# Side-chain edits in a minibinder against a lipocalin-like domain-containing protein

The target is a lipocalin-like domain-containing protein.

Target sequence: MKKTLLIITIVSLAFVQCGKDSDPFMIKNGSIGNLTNQIKIKQIDSIFATDSIVKINSSPNALETQGEVEIYEKGGKQLLLLSPDDENDPNSTVKNIQVFDSRYKTEKGLNSASTWKDVKANYTIANIETTINAVVVFLKETDVYLTIDKKSLPEELRYNMDLKVEASQIPDEATFKYFMIGWESAEK

Starting binder sequence: DERRRRRHRNLQTFYRVAMAYLRDSRDDDDDVSPEAFGKFLMSLAERNPDVSKEDAERAYQDYLAQ

Computed backbone of the complex, before any changes:
């Protein structure tokens, strides 16, 4: 049994090494391209070795961890913003990712340039919460969550944080202010 | 067991919404008073049965520590 598990693991690693390139822009639960929810902060330089990496050592608020990492492709276009679970632990993982580049897409084709119509066509809404200027949308069975500016909503919905915004009240053409991936903290 | 996992997910959702509030306010150049943020956190916790007032207070104190 232990030897069989070891053989299966080795075969899986060899399968990953097949000559077919993995899609560097595919979003799956637990991964975006070669970055996974198991990758440690100390490994980020290796994962993005061909990109420009800018490490930010200060956070403007306590709920964001320090040590955010900006990822830029050659030529200067921002790809990602990575937020570590614990900036003081190089063995911690990434907890939050903002996606800036629409080449990143889910298996169902959702990307940062998609619309609310695309979301409703392919995903079940888990929850919608309201901030002062935005709605935050959580989806079932995907790590992606979205922020939609209230300027995209009918005026009667824009100014009351206590109003429950329903999925049907968001216009089909609404776009996302933030396209986010959230991964669970490693331990409760 | 399922109750504990639901509580964990709801707490993570709570923090993500709180962070979205702060990020969005900063990006829109809106001043957020500590009092307004504290009221928002309490209101958000009241809507989420697995998020306690203690959780909201802890998040508020973390915000103030900056």
């Amino acid at each position: 049994m232990k030897k069989t598990l070891l053989i299966i693991t080795i075969v899986s690693l060899a399968f990953v090494q097949c000559g077919k390139d993995s899609d560097p822009f595919m979003i799956k639960n637990g991964s975006i391209g070669n970055l996974t929810n198991q990758i440690k902060i100390k490994q980020i330089d290796s994962i993005f070795a061909t990109d420009s990496i800018v490490k930010i050592n200060s956070s403007p608020n306590a709920l964001e961890t320090q040590g955010e990492v900006e990822i830029y492709e050659k030529g200067g276009k921002q790809l990602l913003l990575l937020s570590p679970d614990d900036e003081n632990d190089p063995n911690s993982t990434v907890k939050n990712i903002q996606v800036f580049d629409s080449r990143y897409k889910t298996e169902k084709g959702l990307n940062s340039a998609s619309t609310w119509k695309d979301v409703k066509a392919n995903y079940t809404i888990a929850n919608i919460e309201t901030t002062i200027n935005a709605v935050v949308v959580f989806l079932k069975e995907t790590d992606v969550y979205l922020t939609i500016d209230k300027k995209s909503l009918p005026e009667e919905l824009r100014y009351n944080m206590d109003l429950k915004v329903e999925a049907s009240q968001i216009p089909d053409e609404a776009t996302f202010k933030y396209f986010m991936i959230g991964w669970e903290s490693a331990e409760k | 067991d399922e109750r504990r996992r639901r509580r964990h997910r709801n707490l993570q959702t709570f923090y993500r919404v709180a962070m979205a509030y702060l990020r969005d306010s900063r990006d829109d150049d809106d001043d957020v008073s500590p009092e307004a943020f504290g009221k928002f956190l309490m209101s958000l916790a009241e809507r989420n049965p697995d998020v306690s007032k203690e959780d909201a207070e802890r998040a508020y104190q973390d915000y103030l520590a900056q």

All structures and binding outcomes here are computed predictions, not measurements.

## Round 1: Tryptophan in place of Arg47

The variant with tryptophan in place of Arg47, in binder helix 2, is predicted to be strongly affinity-lowering against the starting design, which remains the reference. Arg47 forms a salt bridge with target Glu129, whereas the variant cannot be placed reliably on the target. Loss of the charge pair is a plausible cause, although the bulky ring may also matter.

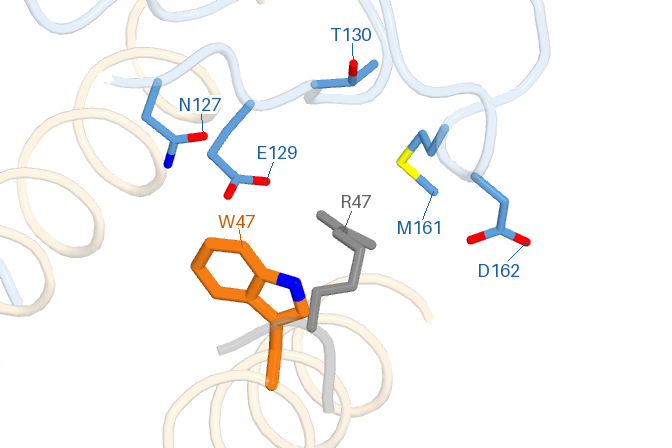
Tryptophan (orange) in place of binder Arg47 (gray), overlaid on the reference pose, with target residues including Glu129 and Asp162 in blue. In every panel, a dashed line is a polar contact in that particular model; the description keeps to bonds found in a majority of the models.

## Round 2: Phenylalanine in place of Arg23

With phenylalanine in place of Arg23, in helix 1, the binder is predicted to bind more weakly than the reference. Arg23 meets the target through a salt bridge to Glu68, a hydrogen bond to Gln98 and packing against Tyr178. Phenylalanine lies against target Leu81, Tyr178 and Met180, but this added nonpolar contact apparently does not make up for the lost polar ones.

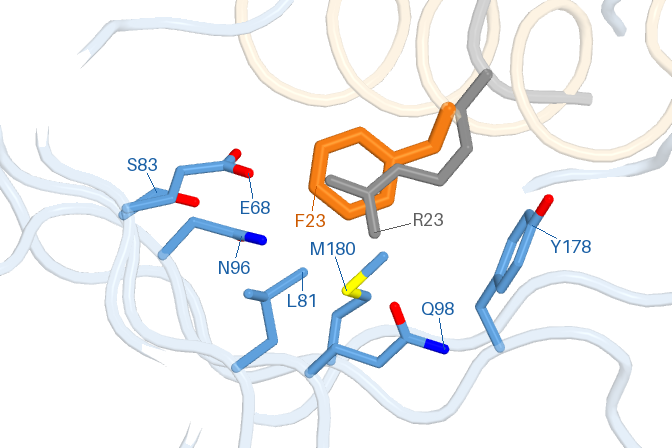
Phenylalanine in place of binder Arg23, with target Glu68, Leu81, Gln98, Tyr178 and Met180.

## Round 3: Isoleucine in place of Arg47

Isoleucine in place of Arg47 renders the binder far less potent in predicted binding, again with no dependable bound structure. Two hydrophobic residues of very different size fare alike, suggesting that the charge pairing with target Glu129 matters more than bulk.

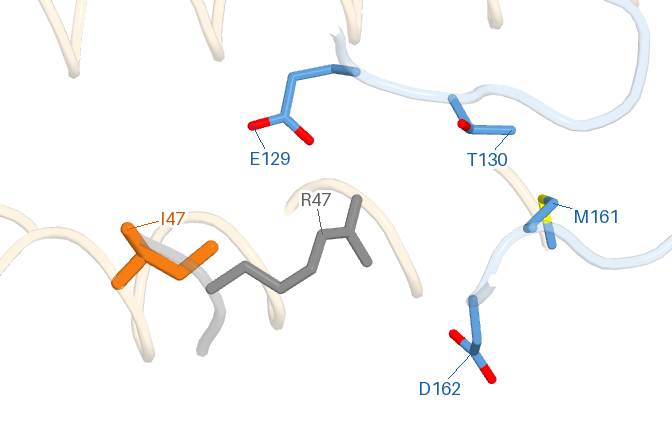
Isoleucine in place of binder Arg47, overlaid on the reference pose, with target Glu129, Thr130, Met161 and Asp162.

## Round 4: Serine in place of Asp27

In a word, the prediction for serine in place of Asp27, in binder helix 1, is worse. Aspartate hydrogen-bonds to target Tyr178, while the shorter serine bonds to target Lys177. Binder Tyr15, Met19 and Leu22 all lose contact with target Leu63, so the original bond may help position the helix.

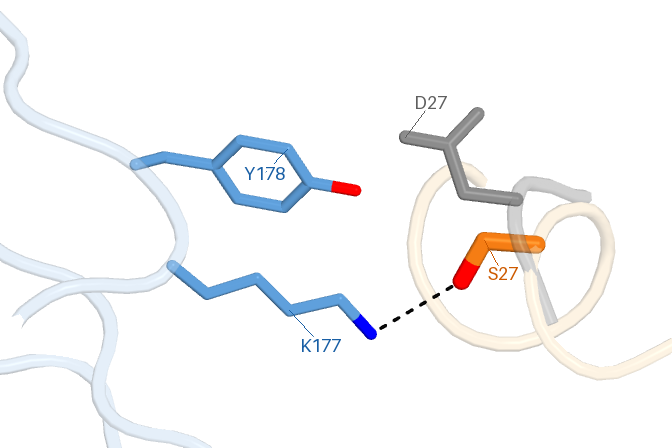
Serine in place of binder Asp27, with target Lys177 and Tyr178.

## Round 5: Tyrosine in place of Arg23

Giving the binder tyrosine in place of Arg23 is expected to make binding weaker. The ring packs much as phenylalanine does, and its hydroxyl hydrogen-bonds to target Glu68 and Ser83. Both aromatic edits remove the positive charge, the bond to target Gln98 and the contact of binder Tyr15 with target Leu63, any of which may account for the decline.

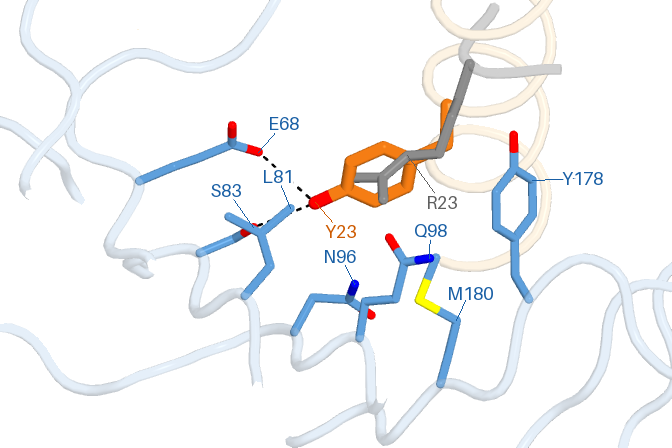
Tyrosine in place of binder Arg23, with target Glu68, Ser83, Gln98 and Tyr178.

## Round 6: Lysine in place of Arg23

Judged against the reference, lysine in place of binder Arg23 confers improved predicted binding, and this variant becomes the reference. Lysine keeps the hydrogen bond to target Gln98 and the packing against target Tyr178, and adds a backbone hydrogen bond to the latter. The salt bridge to target Glu68 disappears, so it seems dispensable. A flexible, positive side chain that reaches Gln98 appears to suit this site, although the contacts do not clearly explain lysine's advantage over arginine.

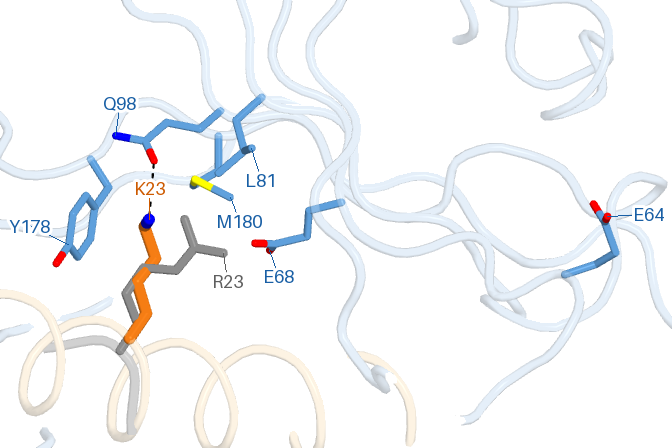
Lysine in place of binder Arg23, with target Glu64, Glu68, Gln98 and Tyr178.

## Round 7: Serine in place of Asp24

The variant with serine in place of Asp24, in binder helix 1, is modelled as strongly affinity-enhancing. It becomes the reference, carrying both Lys23 and Ser24. Aspartate forms a salt bridge with target Lys177. Serine hydrogen-bonds to that residue instead, and its backbone bonds to target Lys177 and Tyr178. Elsewhere, binder Gln12 and Arg16 gain bonds to the target backbone.

The small, neutral side chain may let the helix settle closer. It may also ease repulsion from target Asp149, which lies near binder Asp24 in the starting design.

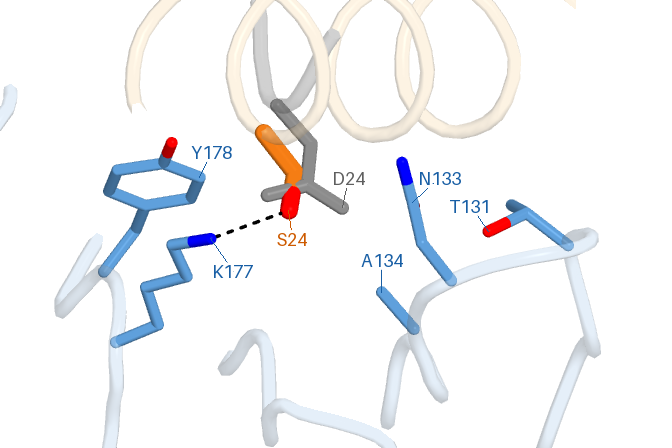
Serine in place of binder Asp24, with target Asn133, Lys177 and Tyr178.

## Round 8: Alanine in place of Gln61

With alanine in place of Gln61, in helix 3, the binder is predicted to bind about as strongly as before, and the edit is not kept. Neither residue makes a lasting contact with the target, which probably explains the tolerance.

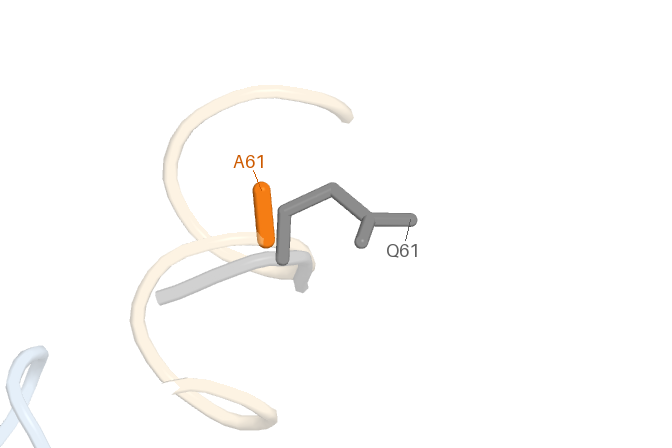
Alanine in place of binder Gln61, with no target residue near enough to draw.

## Round 9: Tyrosine in place of Arg16

Tyrosine in place of Arg16, in helix 1, renders the binder less potent in computed binding. Both residues hydrogen-bond to the target backbone at Lys95 and Trp183 and rest against target Phe138, Tyr145 and Gly182. Tyrosine, however, only touches target Asn96, where arginine forms a hydrogen bond, and binder Arg4, Gln12 and Met19 lose contacts. The rigid ring may fit at the expense of the rest of the helix.

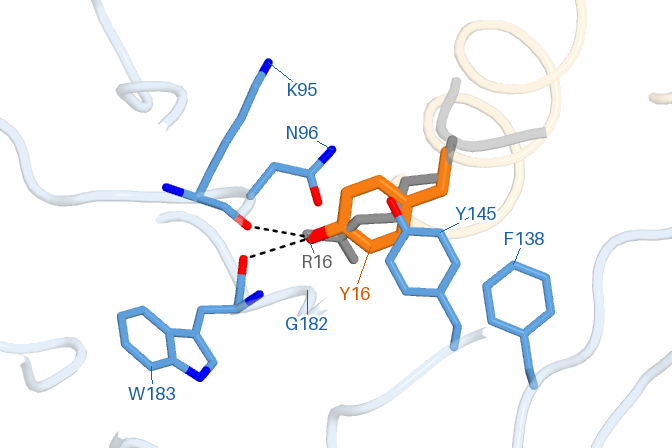
Tyrosine in place of binder Arg16, with target Lys95, Asn96, Phe138, Tyr145 and Trp183.

## Round 10: Isoleucine in place of Ala20

The predicted effect of isoleucine in place of Ala20, in binder helix 1, is best summed up as neutral, and the reference stands. Alanine only grazes target Val136, Thr147 and Tyr178, while isoleucine packs against Val136 and Tyr178. Binder Val17, Tyr21 and Ser24 each lose a packing contact, so the extra bulk appears mainly to redistribute contact.

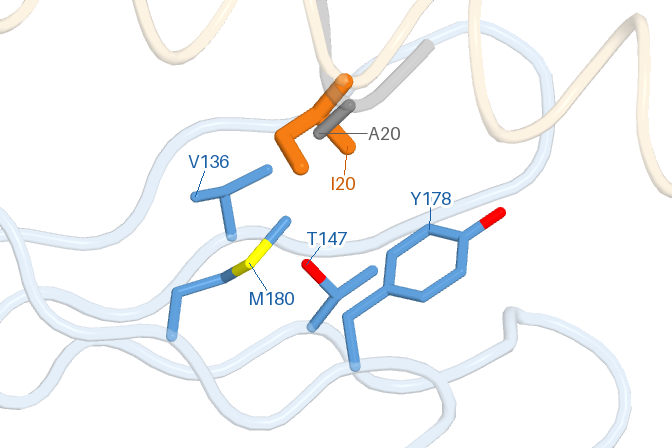
Isoleucine in place of binder Ala20, with target Val136, Thr147, Tyr178 and Met180.

## Round 11: Glycine in place of Ala65

Putting glycine in place of Ala65, in the binder's C-terminal loop, is expected to leave binding essentially unchanged, and alanine is retained. Alanine shares a backbone-to-backbone hydrogen bond with target Ala62, which glycine merely brushes. That bond seems to contribute little.

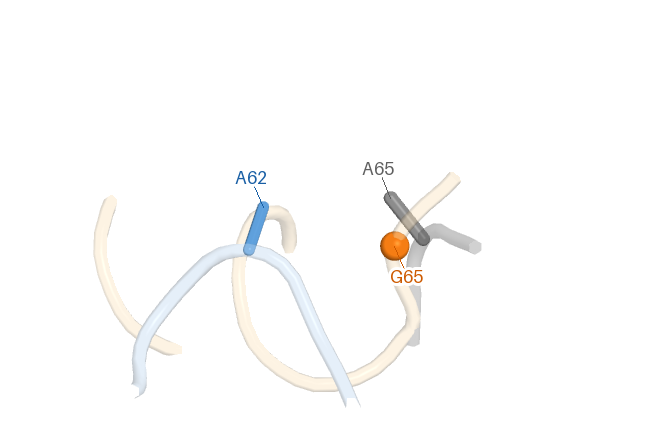
Glycine in place of binder Ala65, with target Ala62.

## Round 12: Leucine in place of Phe40

Relative to the reference, leucine in place of Phe40, in binder helix 2, confers no clear change in predicted binding and is not carried forward. Both side chains sit against target Thr131 and Met161, suggesting that this patch accepts a hydrophobic partner with or without a ring.

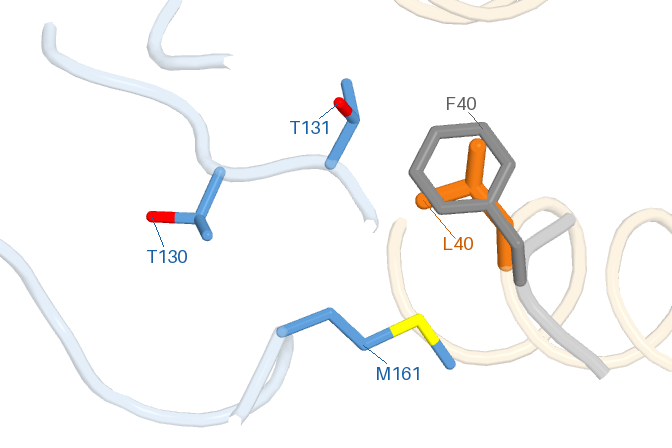
Leucine in place of binder Phe40, with target Thr130, Thr131 and Met161.

## Round 13: Threonine in place of Val17

The variant with threonine in place of Val17, in binder helix 1, is predicted to be affinity-lowering. Valine contacts target Glu129, Val136 and Phe138, but threonine retains only Glu129. Because the two are similar in shape, the likely cause is a hydroxyl replacing a methyl group beside a nonpolar surface.

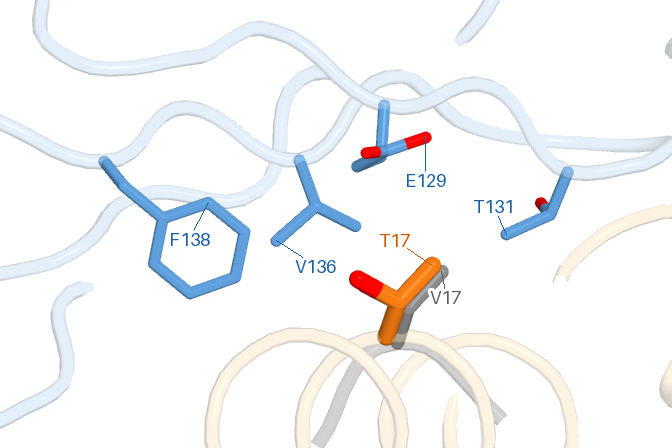
Threonine in place of binder Val17, with target Glu129, Val136 and Phe138.

## Round 14: Glycine in place of Tyr63

With glycine in place of Tyr63, in helix 3, the binder is modelled as binding more weakly. Tyrosine leans on target Leu63, while glycine holds no persistent contact, and binder Met19 and Phe37 also part from that leucine. The ring probably supports a hydrophobic cluster, and glycine may additionally loosen the helix.

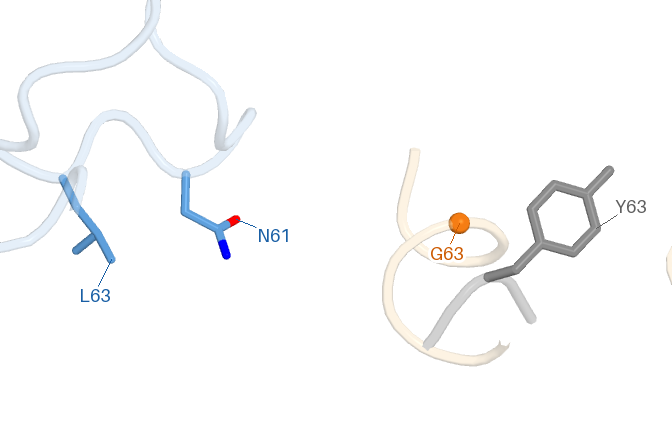
Glycine in place of binder Tyr63, with target Asn61 and Leu63.

## Round 15: Tryptophan in place of Ala65

Tryptophan in place of Ala65 leaves the binder about equally potent in predicted binding and is not adopted. It preserves the backbone hydrogen bond with target Ala62 and adds packing there. With glycine also tolerated, side-chain size seems unimportant at this loop position.

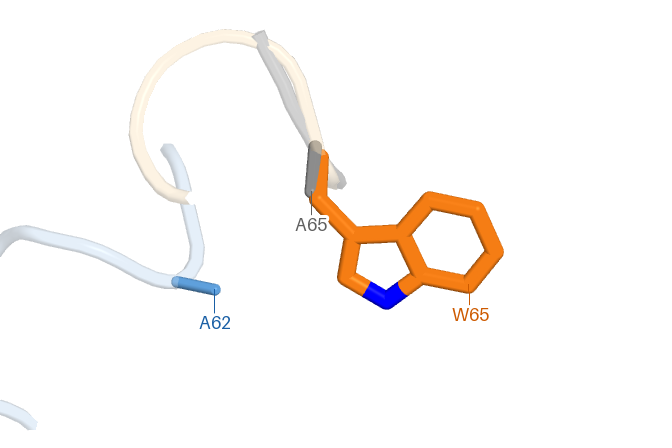
Tryptophan in place of binder Ala65, with target Ala62.

## Final design and target preferences

The best design overall is the round 7 variant, with lysine in place of Arg23 and serine in place of Asp24. Its predicted binding is far better than that of the starting design, and its interface is modelled with confidence.

Final binder sequence: DERRRRRHRNLQTFYRVAMAYLKSSRDDDDDVSPEAFGKFLMSLAERNPDVSKEDAERAYQDYLAQ

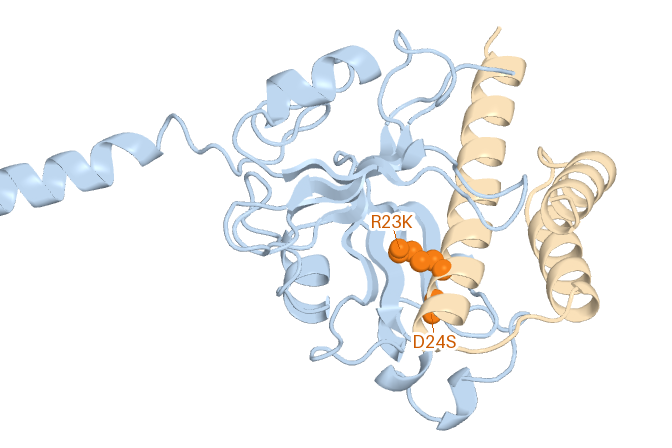
The final complex, with the target in pale blue, the binder in pale orange, and binder Lys23 and Ser24 as orange spheres.

The predictions favor an interface carried mainly by binder helix 1. They prefer arginine at position 16 for hydrogen bonds around target Asn96, and nonpolar valine at 17 against target Val136 and Phe138. Further along, they favor flexible, positive lysine at 23 toward target Gln98, small, neutral serine at 24 beside target Lys177, and aspartate at 27 to bond with target Tyr178. On the other helices, they favor a positive arginine at 47, paired with target Glu129 and Asp162, and a large side chain such as tyrosine at 63 against target Leu63.

The predictions disfavor hydrophobic residues at binder position 47, aromatic rings at 16 or 23, added polarity at 17, aspartate at 24, serine at 27 and glycine at 63. Positions 20, 40, 61 and 65 tolerate the edits tried, with no clear predicted gain.